The site on this bacterial DUF86 domain-containing protein posed a problem of mixed chemistry: its helices displayed leucine, isoleucine and alanine side chains in among arginines and acidic residues. A minibinder had to cover greasy surface without stranding the nearby charges away from water. All the structures and outcomes described here were predicted by computation and judged at the interface, rather than measured.

Target sequence: MRPGKVSRRIVLDRLAMVEQLLARIRALPLENRETFFSDERNLDALESCLRRALEALLDVGRYILAKGFAIGVTEYKQIAVELQRVGVLSAEEGQILRIMAGYRNRMVHFYHEIGQEELYQIAQENLGDFHRIIAAYGRWMDEHPQALHDDL

Starting binder, 66 residues: LPGLSPEEKDARFLLLVKAALEIRQYIQSIGGTEEQFNKAFNRYYRMWKKANLNEEDLKAFIESLK

Predicted starting complex, target first:
């Protein structure tokens, strides 16, 4: 199978979804630990929005691999490996996304593998990693117009 | 756009992503269709391609839709 072309529209629509979920996380009372944990709904919202943002960010990568490189990947961590291997992500960016895939996998088993303190810390310290990967997708698209549909 | 640093290119793309979100939110808030979103976003995208827009430019664009 030969590689096809990646739709800018599909990528941007999915990345807008990531940004929406990040905005919901940033709207939580993250500035004050006592306030955040005083309402169980805050933790539930954080877990849901963070997991969905991770999945959406990774699914953009899966889409790029499938359409742009004819590479099918089922496991989240392998998405990061392949994106680095084909040059969409730098080595540092591939490592960041692999860690993020790890968060998503552990969140599927939340009450057994990732605790509320770690989720709070991710929301406090690691949301910038989303923007680093989003920007990397943008850079790849800017540098490879021939890999993109001429439809936006 | 020539003359942009890597950091400026990153920020410029992040603004495009934010624009896709905010234009969709506005169109949805007025009961608009997907076709109306596509038309509005495509107009913004053409502006974005030609200039290094900032947050105030996006705000003004959305105001122009009202």
């Amino acid at each position: 199978m030969r590689p096809g072309k990646v739709s800018r529209r599909i990528v941007l629509d999915r990345l807008a979804m990531v940004e929406q979920l990040l905005a919901r996380i940033r709207a939580l009372p993250l500035e004050n630990r006592e306030t955040f944990f005083s309402d169980e709904r805050n933790l539930d919202a954080l877990e849901s929005c963070l997991r969905r943002a991770l999945e959406a960010l990774l699914d953009v990568g899966r889409y790029i691999l499938a359409k742009g490189f004819a590479i099918g990947v089922t496991e989240y961590k392998q998405i990061a490996v392949e994106l680095q291997r084909v040059g969409v992500l730098s080595a540092e960016e591939g490592q960041i996304l692999r860690i993020m895939a790890g968060y998503r996998n552990r969140m599927v088993h939340f009450y057994h593998e990732i605790g509320q303190e770690e989720l709070y810390q991710i929301a406090q310290e690691n949301l910038g990693d989303f923007h680093r990967i989003i920007a990397a997708y943008g850079r790849w698209m800017d540098e490879h117009p021939q890999a993109l549909h001429d439809d936006l | 756009l020539p003359g942009l640093s890597p950091e400026e290119k990153d920020a410029r793309f992040l603004l495009l992503v934010k624009a896709a979100l905010e234009i969709r939110q506005y169109i949805q808030s007025i009961g608009g269709t997907e076709e109306q979103f596509n038309k509005a976003f495509n107009r913004y995208y053409r502006m974005w391609k030609k200039a290094n827009l900032n947050e105030e430019d996006l705000k003004a664009f959305i105001e122009s839709l009202k």

Each variant carried a mutation in the binder and was compared with the parent, meaning the best design up to that point.

The first variant was Val17Asn, in the binder's first helix, where the valine had rested against the target's Leu15. The prediction flagged a possible large loss of affinity. The variant could not be placed on the target with confidence, so there were no new contacts to read. Asparagine is close to valine in size, but its amide needs hydrogen-bond partners that a leucine side chain cannot offer, which probably made it costly to bury.

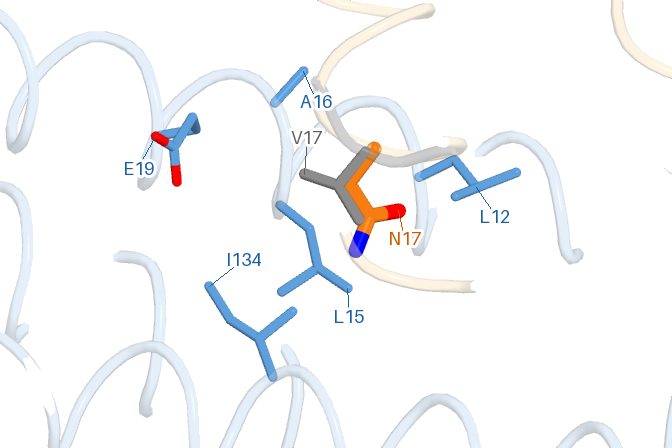
Val17Asn laid onto the parent's pose near target Leu12, Leu15, Ala16, Glu19 and Ile134, with the old side chain gray, the new one orange and the target's residues blue. Dashes in these pictures mark polar contacts in a single prediction; the text goes by what most predictions agree on, which may be fewer bonds.

Asn38Gln lengthened a side chain in the second helix that had hydrogen-bonded to the target's Arg9. Swapped into the parent, it was predicted to impair binding severely. The glutamine still made the hydrogen bond and also lay against that arginine, so the contacts did not explain the loss. Possibly the longer side chain could hold the bond only in a less favorable geometry.

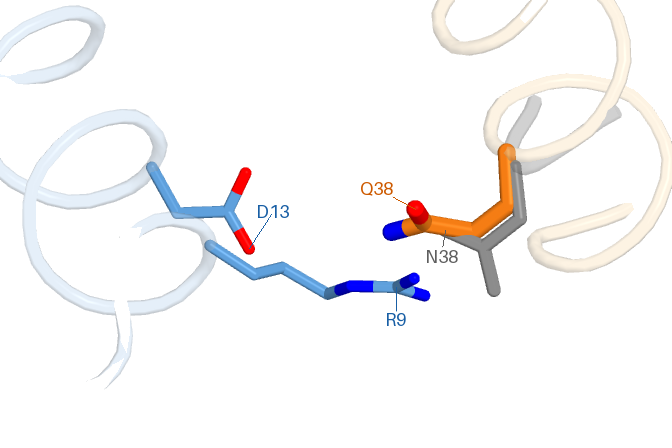
Asn38Gln beside target Arg9 and Asp13.

Arg24Phe put an aromatic ring in the first helix, where the arginine had formed a salt bridge with the target's Asp13. The modelled complex was likely looser than the parent's. The binder took up a different pose, with Phe24 against the target's Met1 and Ala70. This suggested that the charge pair had helped to fix the original orientation.

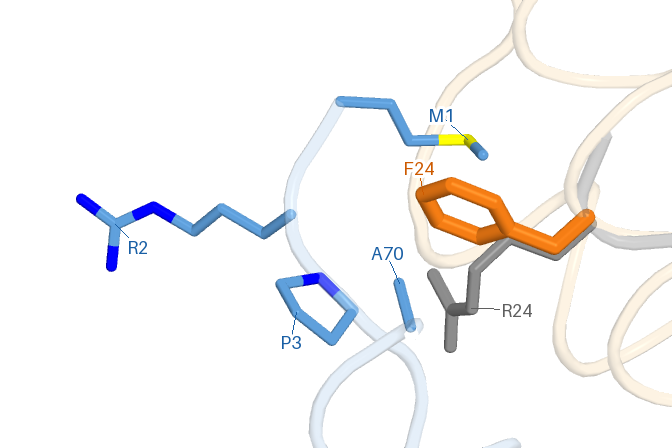
Arg24Phe near target Met1, Arg2, Pro3 and Ala70, with the old binder laid onto the new pose.

Asn42Ile replaced the second helix's other hydrogen-bond partner for the target's Arg9. In the model, it appeared to leave the binder much worse at binding. The pose shifted, and Ile42 settled against the target's His149 and Leu152. An isoleucine side chain cannot accept a hydrogen bond, and its new nonpolar contacts apparently did not make up for that.

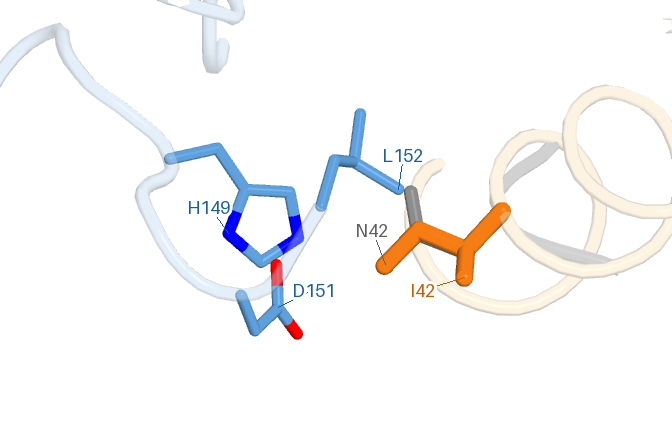
Asn42Ile near target His149, Asp151 and Leu152, with the old binder laid onto the new pose.

Phe37Asn exchanged a second-helix ring, which had only grazed the target's Arg9 and Asp13, for a small amide. It was flagged for a possible gain in predicted affinity, and the variant became the parent. Asn37 made no lasting contact with the target, but the packing changed elsewhere. The binder's Ala20 and Tyr45 took over from Phe13 and Leu16 against the target's Leu12, binder Arg46 reached target Leu152, and binder Glu34 no longer sat near the like charge of target Asp13. Removing a bulky ring from beside charged residues may have let the helices settle more comfortably.

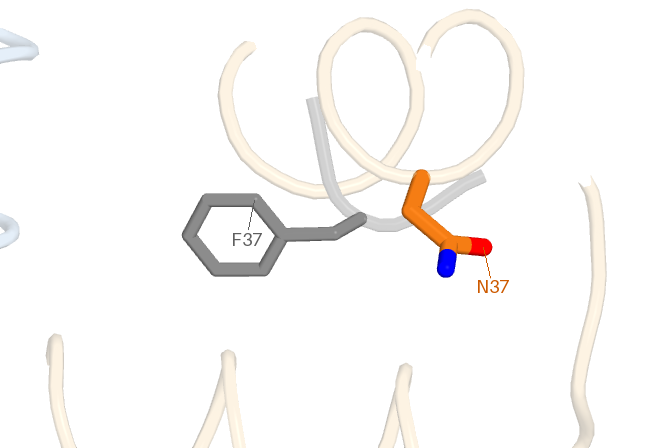
Phe37Asn with the old binder laid onto the new pose and no target residue near enough to draw.

On the new parent, Val17Glu put a carboxylate where the valine still touched the target's Leu15. The change was computed to weaken binding drastically, and no reliable pose emerged. As with asparagine, the likely cost was stripping water from a polar group to press it against hydrocarbon. The target's nearby Glu19 may have added repulsion.

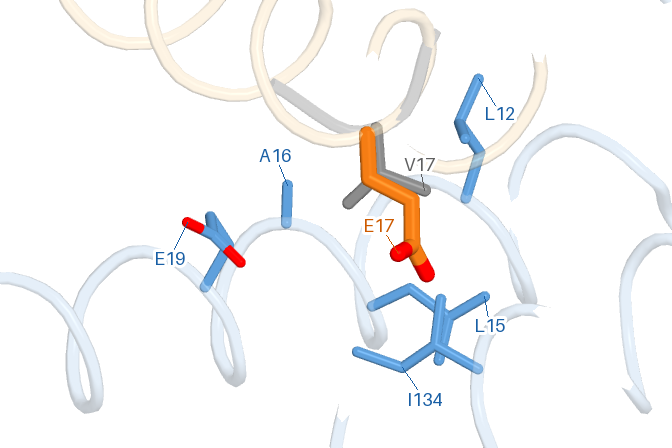
Val17Glu laid onto the parent's pose near target Leu12, Leu15, Ala16, Glu19 and Ile134.

Arg46Trp altered a second-helix residue that had leaned on the target's Leu152. The predicted complex was likely less tight than the parent's. The tryptophan found no steady partner. The binder's Phe13 and Leu16 returned to target Leu12 in place of Ala20, while Phe13 lost target Met141 and binder Asn42 lost target Leu152. The rigid indole perhaps could not follow the target's loop as the flexible arginine had.

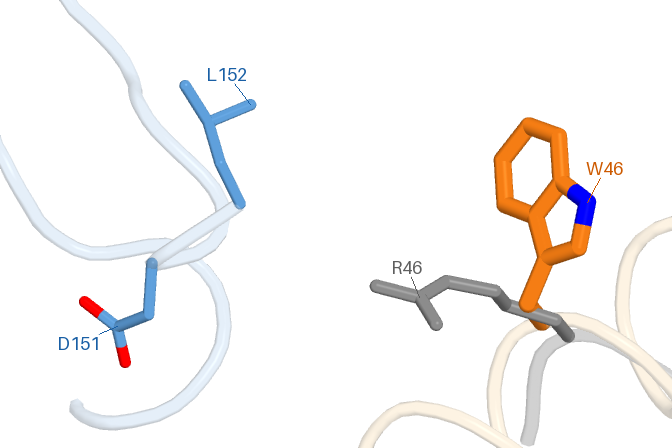
Arg46Trp beside target Asp151 and Leu152.

Arg24Leu removed a positive charge that had paired with the target's Asp13 but also lay close to the target's Arg9. In the model, the binder appeared far worse at binding, and its placement became uncertain. Any relief from repulsion between the arginines seemed to be outweighed by losing the salt bridge. Both hydrophobic replacements at this position, aromatic and aliphatic, pointed to a need for the charge.

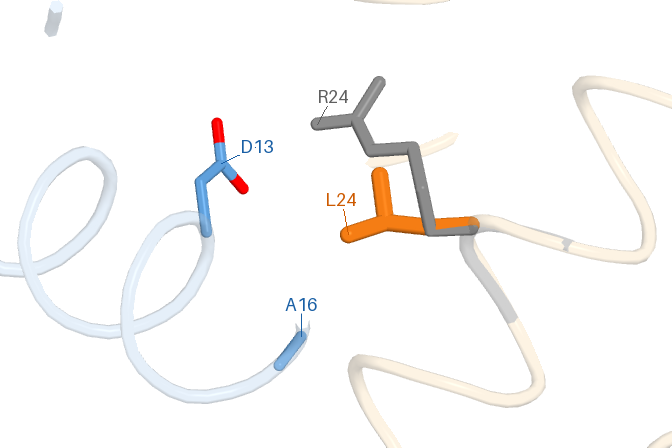
Arg24Leu beside target Asp13 and Ala16.

Leu14Tyr enlarged a first-helix side chain that had nestled against the target's His131 and Ile134. The computation flagged a possible steep drop in affinity and gave no trustworthy pose. Tyrosine is longer and flatter than leucine and ends in a hydroxyl, so it probably fitted poorly where the two helices met.

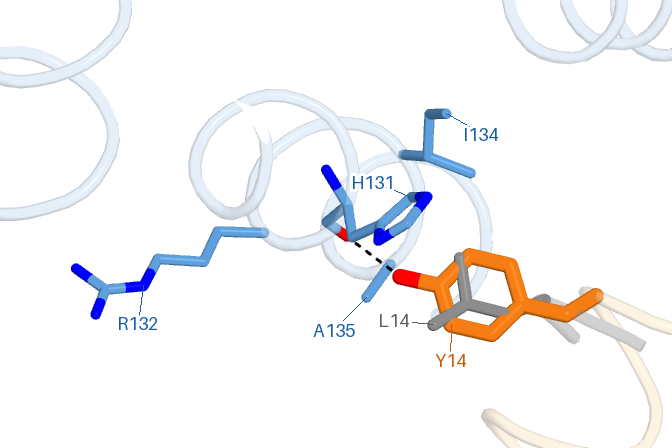
Leu14Tyr beside target His131, Arg132, Ile134 and Ala135.

Val17Asn came up again, now in the parent carrying Asn37, with the valine still against the target's Leu15. Swapped into this background, it was predicted to impair binding heavily, once more without a dependable pose. The preference for a nonpolar residue here therefore seemed independent of the change in the second helix.

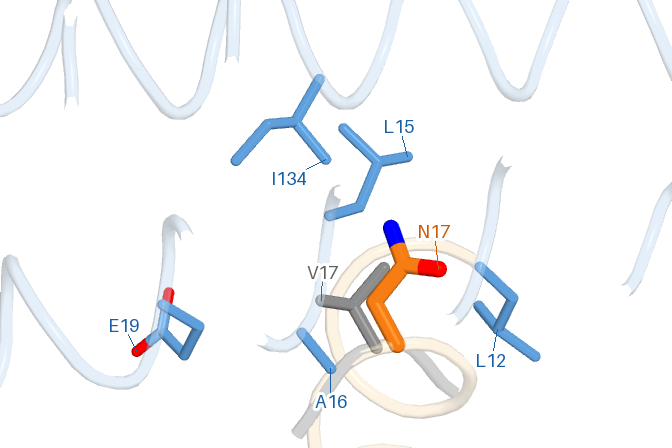
Val17Asn laid onto the pose of the Asn37 parent, near target Leu12, Leu15, Ala16, Glu19 and Ile134.

Phe13Asn took away a first-helix ring that had spanned the target's Leu15, Ile134, Gly138 and Met141. The resulting complex was likely looser than the parent's in the prediction. The binder slid, bringing Asn13 against the target's Ala135 and Arg139 and binder Leu16 against target Asp142. Binder Asp10 left target Ala135 for a salt bridge with target Arg132, near the like charge of target Glu93. Meanwhile, the binder's Val17 and Leu21 lost hold of the target's Leu15 and Glu19, respectively. The ring had probably kept the helix in register by filling the hollow over the glycine, which has no side chain.

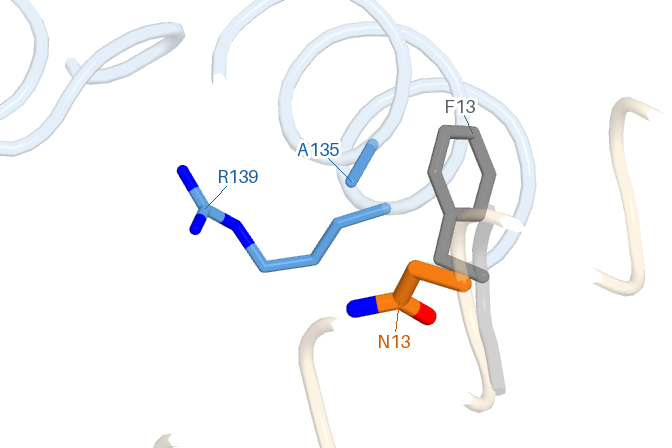
Phe13Asn near target Ala135 and Arg139, with the old binder laid onto the new pose.

Lys9Met removed the charge from a first-helix residue that had just brushed the target's Asp142. Introduced into the parent, it was predicted to boost binding, and it was carried forward alongside Phe37Asn. The methionine also only brushed that aspartate. The binder's Phe13 and Leu16 replaced Ala20 and Tyr45 on target Leu12, binder Arg46 left target Leu152, and binder Glu34 again approached target Asp13. These shifts reversed those seen with Phe37Asn, yet both mutations helped, so the contacts did not account for the gain. Methionine suits helices well, and an indirect effect on the binder's own structure was possible.

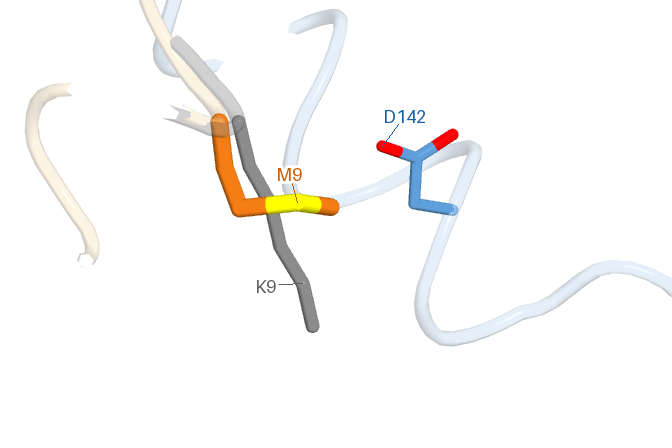
Lys9Met beside target Asp142.

Glu34Tyr replaced a second-helix carboxylate that, in this parent, formed a salt bridge with the target's Arg9 while sitting near the target's Asp13. In the model, it appeared to leave the binder much poorer at binding. The tyrosine made only glancing contact with target Leu152. Binder Asn42 gained a hydrogen bond to target Arg9 but lost target Leu152, and binder Tyr45 gave up its hydrogen bond to target Arg8 as it replaced Phe41 on target Leu12. The glutamate's attraction to the arginine had probably been worth more than its repulsion from the aspartate cost.

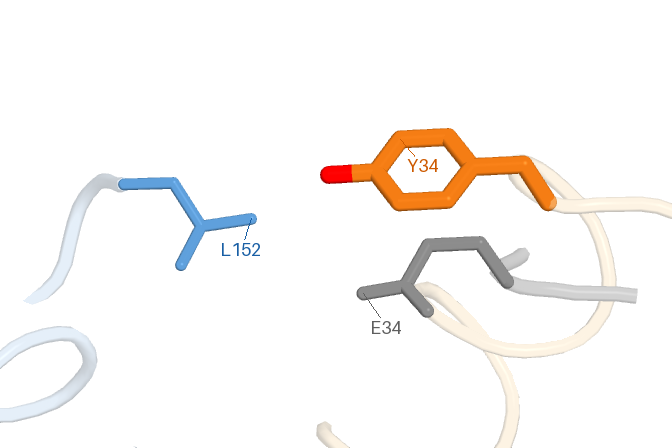
Glu34Tyr near target Leu152, with the old binder laid onto the new pose.

Leu21Thr shortened a first-helix side chain that had lain across the target's Ala16, Glu19 and Gln20. It was flagged for a possible large loss of predicted affinity, with no well-defined pose. Leucine can cover both an alanine and the hydrocarbon stems of polar residues. Threonine likely lacked that reach, and its branching next to the backbone also suits a helix less well.

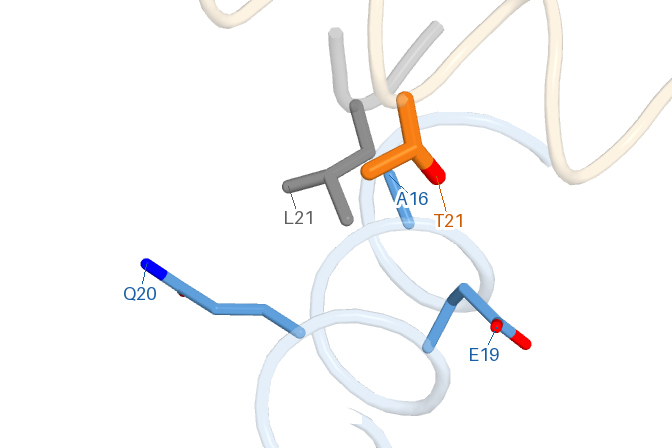
Leu21Thr laid onto the parent's pose near target Ala16, Glu19 and Gln20.

Lys49Glu reversed a charge in the second helix at a position with no persistent target contact. Swapped into the parent, it left predicted binding about the same and was not kept. The glutamate likewise stayed clear of the target, which probably explained the tolerance. Elsewhere, binder Asn42 gained a hydrogen bond to target Arg9, and binder Arg24 was no longer close to that arginine.

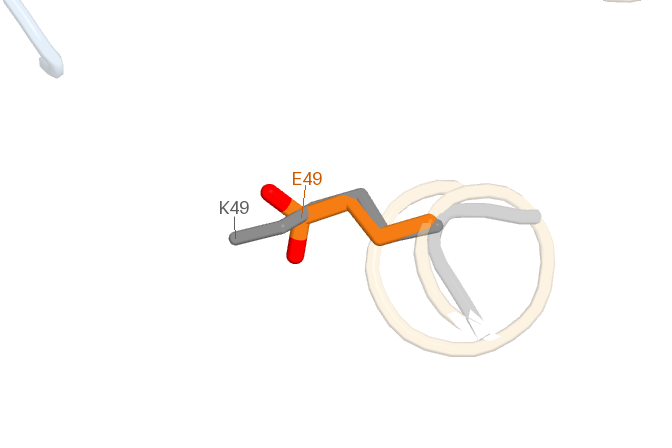
Lys49Glu, with no target residue near enough to draw.

Asn54Thr changed a binder loop residue that had made no stable contact with the target. The modelled complex was likely tighter than the parent's, and the mutation was kept. Thr54 did not engage the target either. Binder Asn42 traded its contact with target Leu152 for a hydrogen bond to target Arg9, binder Arg24 no longer crowded that arginine, and binder Tyr45 stopped packing against target Arg8 while still hydrogen-bonding to it. The same changes around Arg9 had brought no benefit with Lys49Glu, so they did not explain this result. The loop may have influenced how the helices were held.

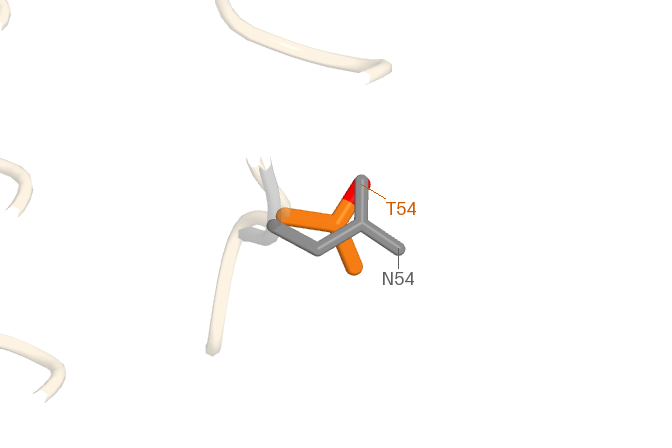
Asn54Thr, with no target residue near enough to draw.

The best design overall was Lys9Met+Phe37Asn+Asn54Thr. It was predicted to bind far better than the starting binder, and its interface was modelled with confidence.

Final sequence: LPGLSPEEMDARFLLLVKAALEIRQYIQSIGGTEEQNNKAFNRYYRMWKKANLTEEDLKAFIESLK

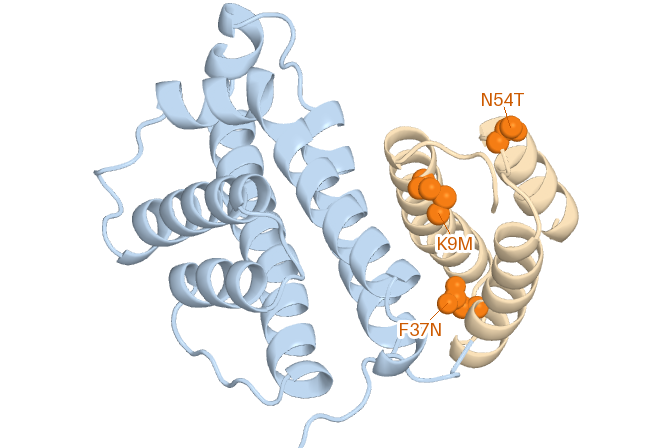
The whole final complex, with the target pale blue, the binder pale orange and the side chains from Lys9Met+Phe37Asn+Asn54Thr as orange spheres.

Taken together, the predictions favored a binder whose first helix laid a well-fitted hydrophobic stripe on the target. That meant an aromatic ring at position 13 over the target's Leu12, Leu15, Ile134, Gly138 and Met141, and a leucine at 14 against its His131 and Ile134. It also meant a small nonpolar side chain at 17 on the target's Leu15, and a leucine at 21 reaching across its Ala16, Glu19 and Gln20. Polar replacements at 13, 17 and 21 were disfavored, as was the bulkier tyrosine at 14.

Beside that stripe, the predictions favored matched polar partners: arginine at 24 for the target's Asp13, and glutamate at 34 with asparagines at 38 and 42 around the target's Arg9. Hydrophobic or aromatic replacements at 24, 34 and 42 were best avoided, along with even a slightly longer amide at 38 and tryptophan at 46. The binder's Asp10, Leu16, Phe41 and Tyr45 also contacted the target in the final model, but their requirements went untested. The predicted gains all came from positions with little or no target contact, so the models favored preserving the central side chains while varying those at the rim and beyond.